A helical minibinder on a cysteine hydrolase family protein

The surface covered by this binder is a patch of helices, edged by loops, on a cysteine hydrolase family protein from Rosenbergiella epipactidis. Its middle is largely nonpolar, and polar and charged side chains line its rim. The binder, 64 residues long, lays its first and third helices across the patch, with a loop and a short second helix between them.

Target sequence: MFLLPEDTQVIFCDMHQPLINQSVTMSPSALAINNTVLAELCAHFHLTTSFLTVPVSEEPAGVIDSLKFLQTSINTFHRFDANPFEDTSFVDQLNRQPEKTIVISGFSTEIGVMFTALGALRRGYRVIIAIDAVGSRSTRTENAVINTLTSVGVQILPLATIAVSLESDFSTPIGKKVLSCIGRIKQ

Starting binder: SKKAKKLWKELQKLYAKMYKDGYANGFSDDDEDDEEYKEFMKLLDKFAKELKKELKERKKEKNN

In silico complex, binder last:
Amino acid sequence: MFLLPEDTQVIFCDMHQPLINQSVTMSPSALAINNTVLAELCAHFHLTTSFLTVPVSEEPAGVIDSLKFLQTSINTFHRFDANPFEDTSFVDQLNRQPEKTIVISGFSTEIGVMFTALGALRRGYRVIIAIDAVGSRSTRTENAVINTLTSVGVQILPLATIAVSLESDFSTPIGKKVLSCIGRIKQ
Amino acid sequence: SKKAKKLWKELQKLYAKMYKDGYANGFSDDDEDDEEYKEFMKLLDKFAKELKKELKERKKEKNN
């Protein structure tokens, strides 16, 4: 498999600490670490990134701290609907970007991740889910949703495979960064 | 397709209802016999079938 950095963008779904604390299919700490690794890969390869957010309780909870170094007001889309494609700003930003491949991560697999994946697929994007960077409150539900997403043409890949697909020559400076990232991925 | 769009909106509507009813973070493993869980999975399956048809038709139009 092969990914071109100039044709690949990453969407982080709803990575709010109060939400991810409920994850059982990936522990909250593993989910946070793996999304941080994905964010560092985005920085190494200069990938276009977007952050989707939802309201969480009454506190103004942003995304987890380890992702904030990539986050800007321009690439962050706060929404009330589970489906991000109801947000005109997000749709407009996506339409302005040339990248045809979207990697999706975050929480939960059956809500923000699923609606983002299906909406992107319907719009003609190649959609990849980083399976060890998504999580859910329910193993059964996550498995069922992942099976459905696979059946419609969404690719389900480990984060390590995504990383190697961006650069497979580990002797290069960026390849050594890829190896370092892979070594930090949690199960 | 009109059918896929309808199913998509029904899926969104069900999630909006579940959000208000305390399902904002998705389903737990204890929800297996919940009628809302069953309805969600049924709608998702129907939508997936219609989406597969839509994507196949787009490929045929592109190849012509």

No assay stands behind what follows: every structure is modelled, and every outcome is a computed judgement of the interface. Each design modifies the best so far, the incumbent, and is compared with it. Replaced residues always belong to the binder, and the partners they touch to the target.

The first design makes Glu54Asp and Arg58Gln in the third helix. Glu54 grazes Arg122, and Arg58 hydrogen-bonds to that residue's backbone. The modelled interface deteriorates. Asp54 has no steady partner and Gln58 only brushes Arg122, so the shorter side chains probably lack the necessary reach.

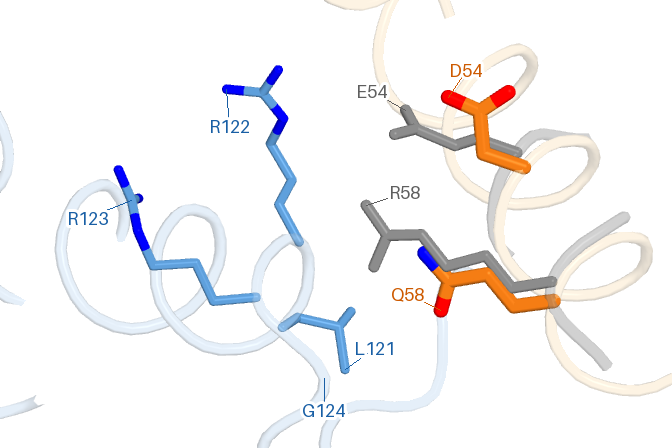
Arg58Gln and Glu54Asp near Leu121 and Arg122, with old side chains gray, new ones orange and target residues blue. Throughout, dashed lines are the polar contacts of just the one model drawn; some don't hold up in repeat predictions, and the text doesn't count them.

Leu55Tyr and Arg58Lys alter the same helix end, where Leu55 rests on Leu121 and Arg58 bonds to the backbone of Arg122. The predicted loss is large. The binder cannot be placed with confidence, so contacts offer no explanation.

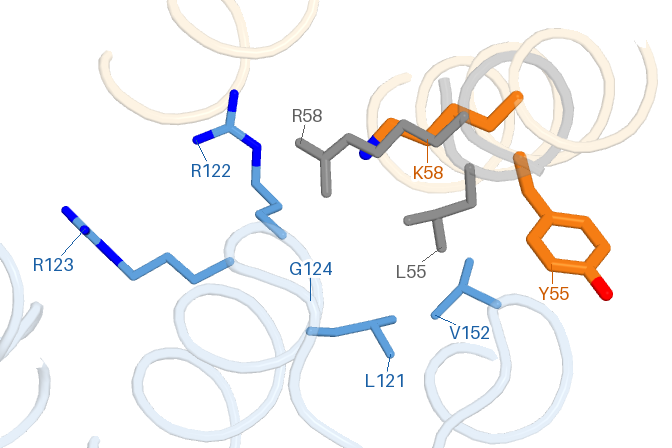
Arg58Lys and Leu55Tyr near the target's Leu121, Arg122 and Val152.

Asn25Gln lengthens a loop residue that hydrogen-bonds to Gln22, while Phe47Trp enlarges a third-helix ring lying against Leu118 and Arg122. The result is a predicted loss. The pose is uncertain, and crowding by the larger ring is only a conjecture.

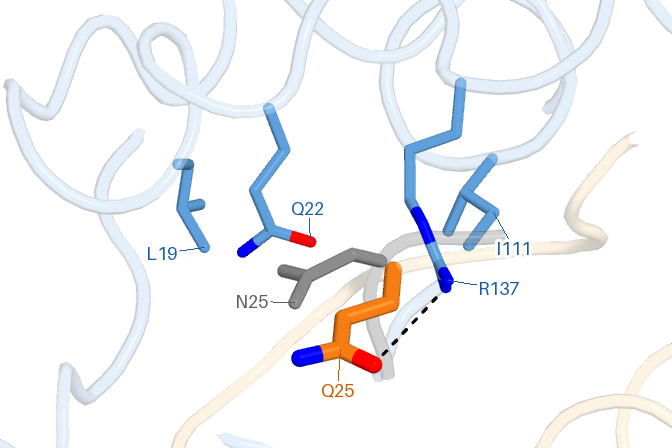
Asn25Gln near the target's Leu19, Gln22 and Arg137.

Phe40Ile and Leu51Phe reshape the third helix where Phe40 meets Met114 and Leu51 meets Arg122 and Val152. The modelled interface deteriorates, again without a reliable pose. All four side chains are nonpolar, which suggests that shape matters here as well as hydrophobicity.

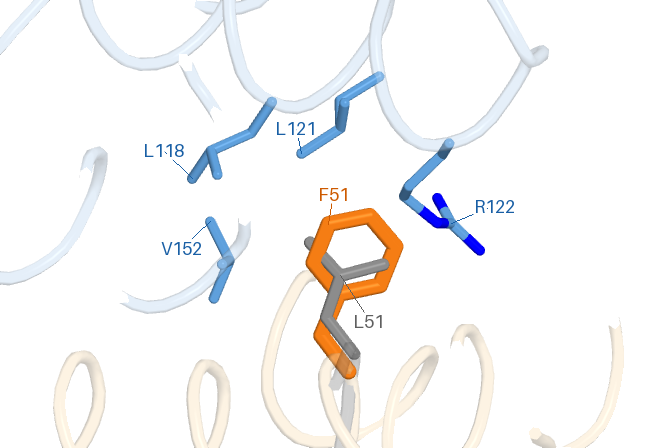
Leu51Phe near the target's Leu118, Arg122 and Val152.

Tyr15Met is a single replacement in the first helix. Tyr15 lies on Ile111 and Phe115 and hydrogen-bonds to the backbone of Glu110. The modelled interface improves, and this design becomes the incumbent. Met15 gives up the bond but keeps both nonpolar partners, and the binder's Leu44 now reaches Val145. A side chain without a hydroxyl to accommodate may settle more easily on this greasy spot.

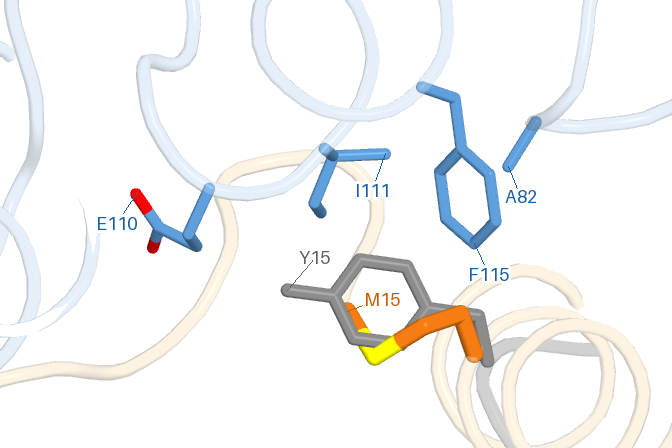
Tyr15Met near the target's Glu110, Ile111 and Phe115.

Met15Arg and Tyr37Glu put charges in place of the methionine on Ile111 and Phe115 and a third-helix tyrosine on Arg140 and Thr141. A predicted loss follows. Arg15 restores the bond to the Glu110 backbone but leaves Ile111, and Glu37 merely skims Thr141. One hydrogen bond apparently does not repay the packing given up.

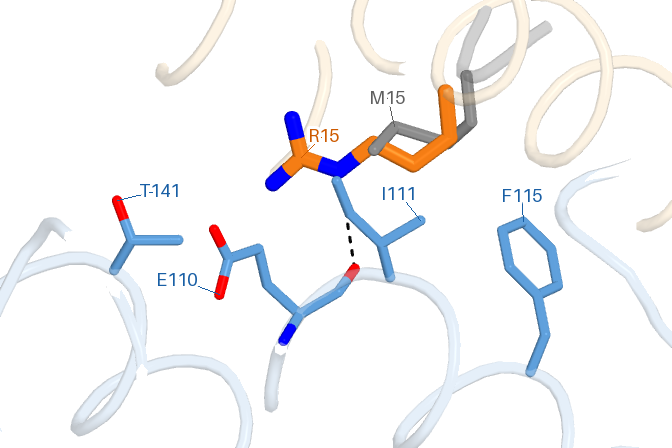
Met15Arg near the target's Glu110, Ile111 and Phe115.

Tyr19Phe removes a hydroxyl from a first-helix ring that touches Val54. With it comes Asp29Glu in the second helix, where the aspartate hydrogen-bonds to Ser138 and Thr139. The pair brings a predicted gain and is carried forward. Phe19 and Met15 now both meet Ala82, and the binder's Phe27 leans on Glu110, while Glu29 hardly reaches Ser138. Better nonpolar packing may outweigh the lost bonds, though neither replacement can be credited separately.

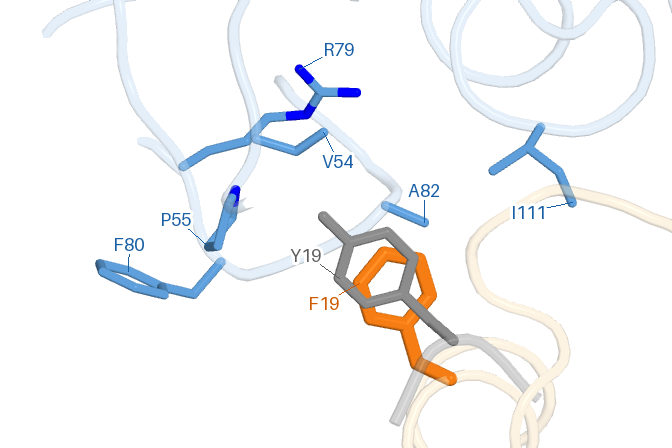
Tyr19Phe near the target's Val54, Ala82 and Ile111.

Phe19Val and Phe27Glu remove two rings. Phe19 sits on Ala82, and Phe27, in the loop, lies against Glu110 and Ile111 with its backbone bonded to Glu110. The modelled interface is about as good as before, and the incumbent stays. Val19 has no lasting contact, and Glu27 just grazes Arg137. New contacts may compensate: the binder's Tyr23 covers Ile111, and its Lys9 forms a salt bridge with Glu86.

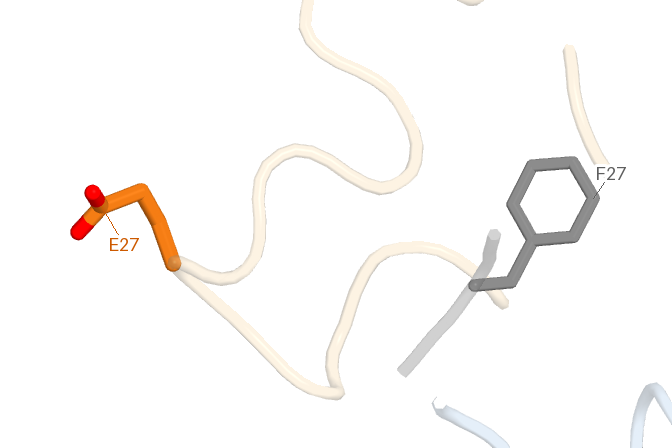
Phe27Glu, with the old binder laid onto the new pose and no target residue near enough to draw.

Ser28Val and Ala48Arg enlarge two lightly engaged residues, one in the loop by Arg137 and Ser138, the other in the third helix by Thr148 and Val152. The modelled interface deteriorates sharply. Val28 remains peripheral, while Arg48 presses on Thr148 and Val152, and the binder's Trp8, Met15 and Phe27 each lose a contact. The bulky, charged arginine may shift the binder, although the valine could contribute.

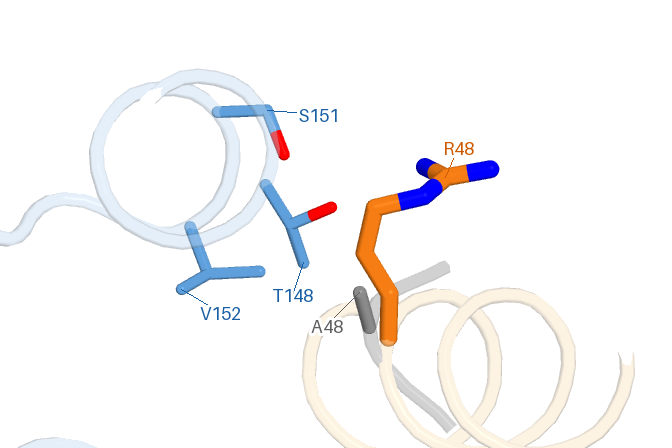
Ala48Arg near the target's Thr148, Ser151 and Val152.

Met15Leu changes the residue on Ala82, Ile111 and Phe115, and Arg58Tyr the one bonded to the Arg122 backbone. Together they give a large predicted loss. Leu15 keeps all three partners, whereas Tyr58 holds none steadily. The missing bond is the visible suspect, but a poorer fit of branched leucine is also possible.

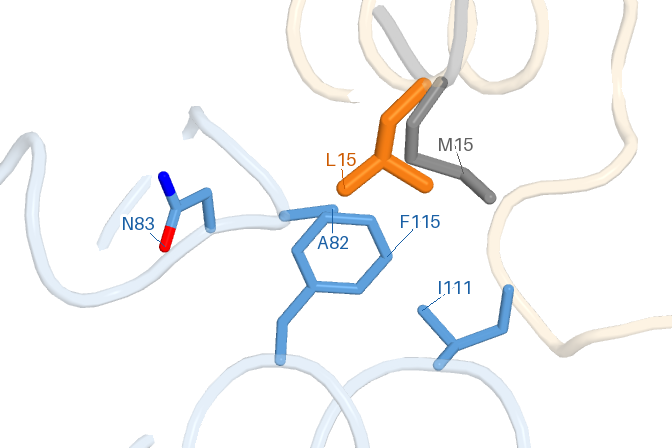
Met15Leu near the target's Ala82, Ile111 and Phe115.

Met15Trp puts a large ring on the same three partners. It accompanies Asn25Gln, at a residue that now only brushes Leu19, Gln22, Phe107, Ser108 and Arg137. The prediction is essentially unchanged, and neither is kept. Trp15 retains methionine's contacts, the binder's Phe19 leaves Ala82, and Gln25 stays marginal. Position 15 seems to have room for bulk, and Phe47Trp becomes the likelier cause of the earlier loss involving Asn25Gln.

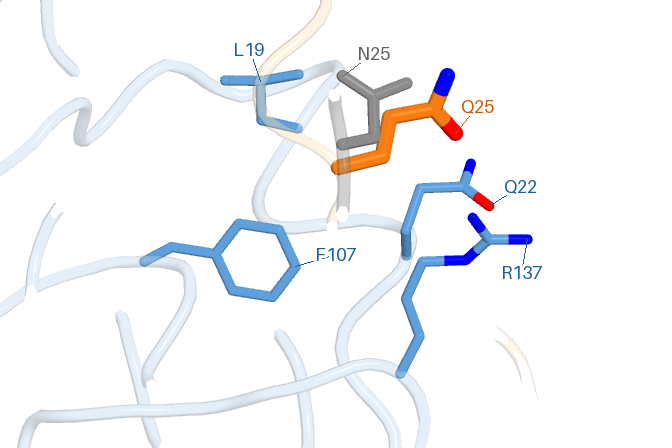
Asn25Gln near the target's Leu19, Gln22, Phe107 and Arg137.

Gln12Ser shortens a first-helix residue that lies against Asn83 and Glu86 and hydrogen-bonds to the latter, while Asn25Gly strips the side chain from that loosely engaged loop position. The modelled interface improves, giving a new incumbent. Ser12 hydrogen-bonds to Asn83, and Gly25 touches the target only lightly. A shorter polar link or a freer loop backbone could be responsible.

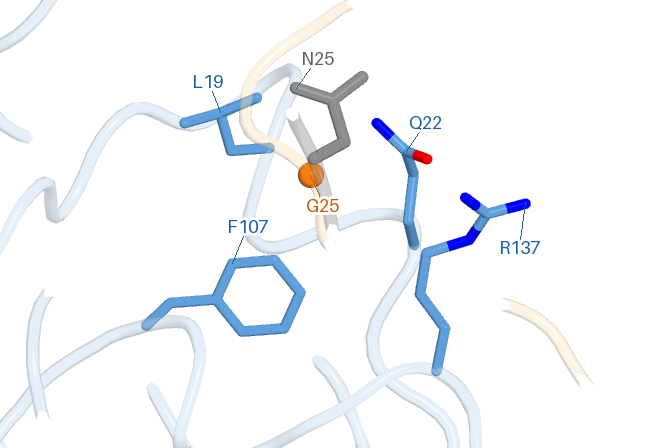
Asn25Gly near the target's Leu19, Gln22, Phe107 and Arg137.

Ser28Ala removes a hydroxyl that skirts Arg137 and Ser138. Neither gain nor loss is predicted, and serine stays. Alanine makes the same faint contacts, so the hydroxyl probably contributes little.

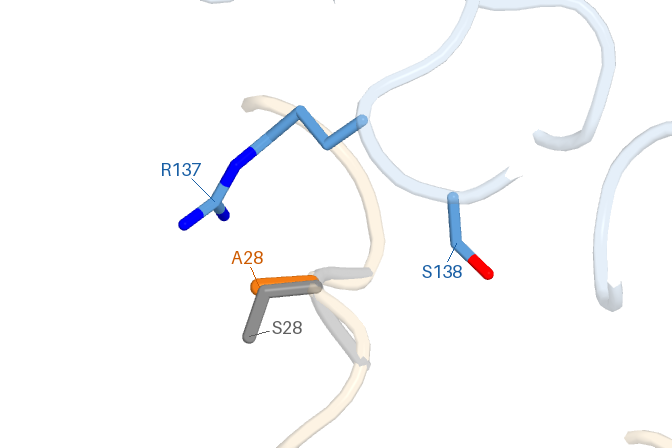
Ser28Ala near the target's Arg137 and Ser138.

Ala24Pro changes a loop residue in slight contact with Leu19, and Asn64Ser the C-terminal residue, which has no steady partner. There is a predicted gain, and both pass into the incumbent. The Pro24 backbone hydrogen-bonds to Gln22, the binder's Tyr23 settles on Leu19 and Val54, and its Trp8 reaches Phe85, though some contacts elsewhere lapse. Since Ser64 remains free, a loop stiffened by proline is the more plausible, but unproven, cause.

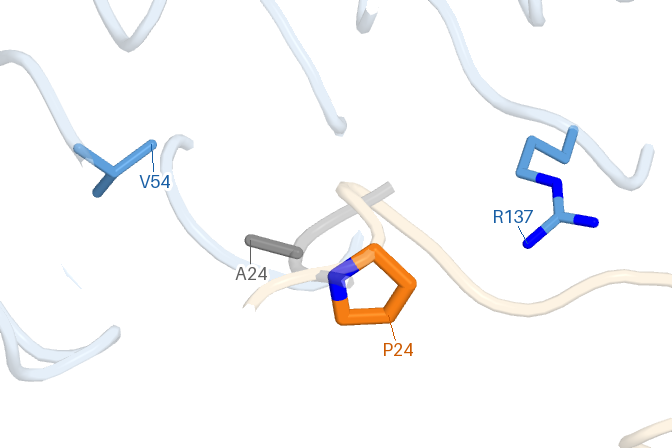
Ala24Pro near the target's Val54 and Arg137.

Gly25Ser adds a side chain where the backbone now bonds to Ser108. Glu32Ala trims a second-helix residue that hydrogen-bonds to Ser138 and Thr141 and lies along Arg140. The modelled interface deteriorates. Ser25 bonds to Gln22 and Arg137, but the bond from the binder's Pro24 to Gln22 disappears, and Ala32 keeps only the Arg140 contact. Either a disturbed loop or the missing carboxylate could explain the loss.

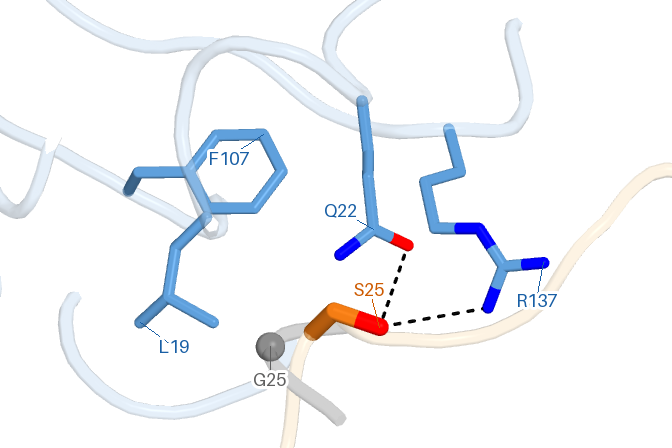
Gly25Ser near the target's Leu19, Gln22, Phe107 and Arg137.

Lys52Leu replaces a third-helix lysine that now grazes Ser151 and Val152. The modelled interface holds level, so lysine remains. Leu52 does rest on Val152, but nonpolar contact at this edge appears to add little.

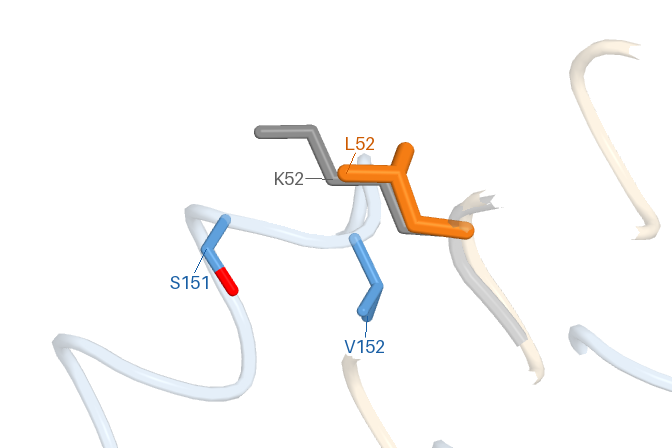
Lys52Leu near the target's Ser151 and Val152.

Ser28Ala returns alongside Arg58Gln, changing the serine beside Arg137 and Ser138 and the arginine bonded to the Arg122 backbone. The outcome is a predicted loss. Ala28 stays marginal and Gln58 finds no steady partner. Because Ser28Ala alone was neutral on an earlier incumbent, losing the arginine is the probable cause.

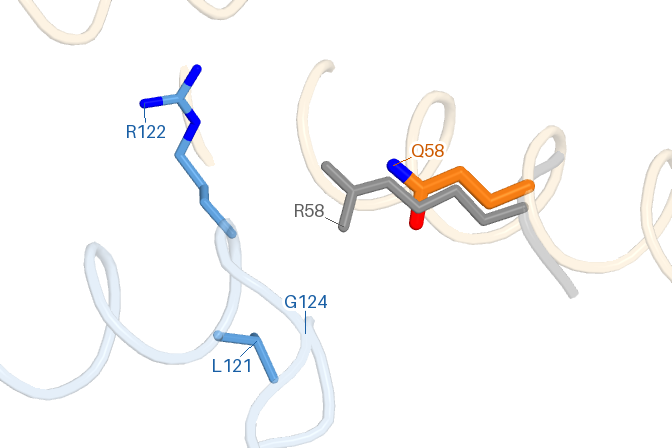
Arg58Gln near the target's Leu121, Arg122 and Gly124.

The best design overall carries Gln12Ser, Tyr15Met, Tyr19Phe, Ala24Pro, Asn25Gly, Asp29Glu and Asn64Ser. Its interface is modelled with confidence and represents a large predicted gain over the start.

Final binder: SKKAKKLWKELSKLMAKMFKDGYPGGFSEDDEDDEEYKEFMKLLDKFAKELKKELKERKKEKNS

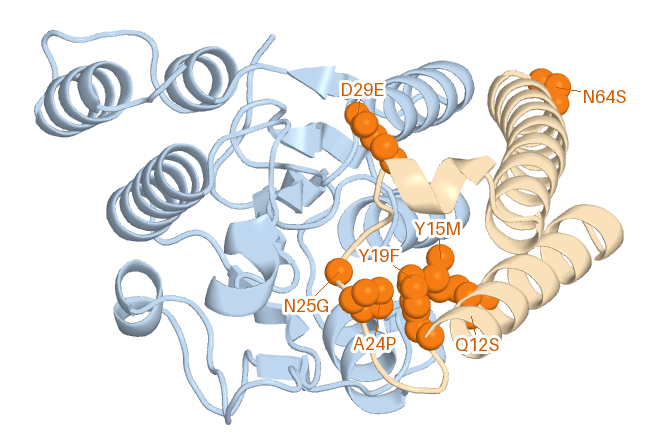
The final complex, with the target pale blue, the binder pale orange and side chains that differ from the start as orange spheres.

For this target, the predictions favor nonpolar cover in the middle. The binder's Trp8, Leu11 and Met15 gather around the target's Phe115, and its Met15, Phe19, Tyr23 and Phe27 around Ile111. Methionine at position 15 is the only replacement shown to help by itself. In the third helix, the original Phe40, Leu44, Phe47, Leu51 and Leu55 cover the target's Met114, Thr148, Leu118, Arg122 and Leu121.

At the rim, the predictions favor well-placed hydrogen bonds: Ser12 to the target's Asn83 and Glu86, Glu32 to Ser138 and Thr141, and a loop with Pro24 and Gly25 whose backbone meets Gln22, Ser108, Arg137 and Glu110. Arg58 is worth keeping for its bond to the Arg122 backbone, since every design without it fares worse. On the evidence of paired replacements, the changes to avoid are charge at positions 15 and 37, a large charged residue at 48, and larger rings at 47, 51 and 55.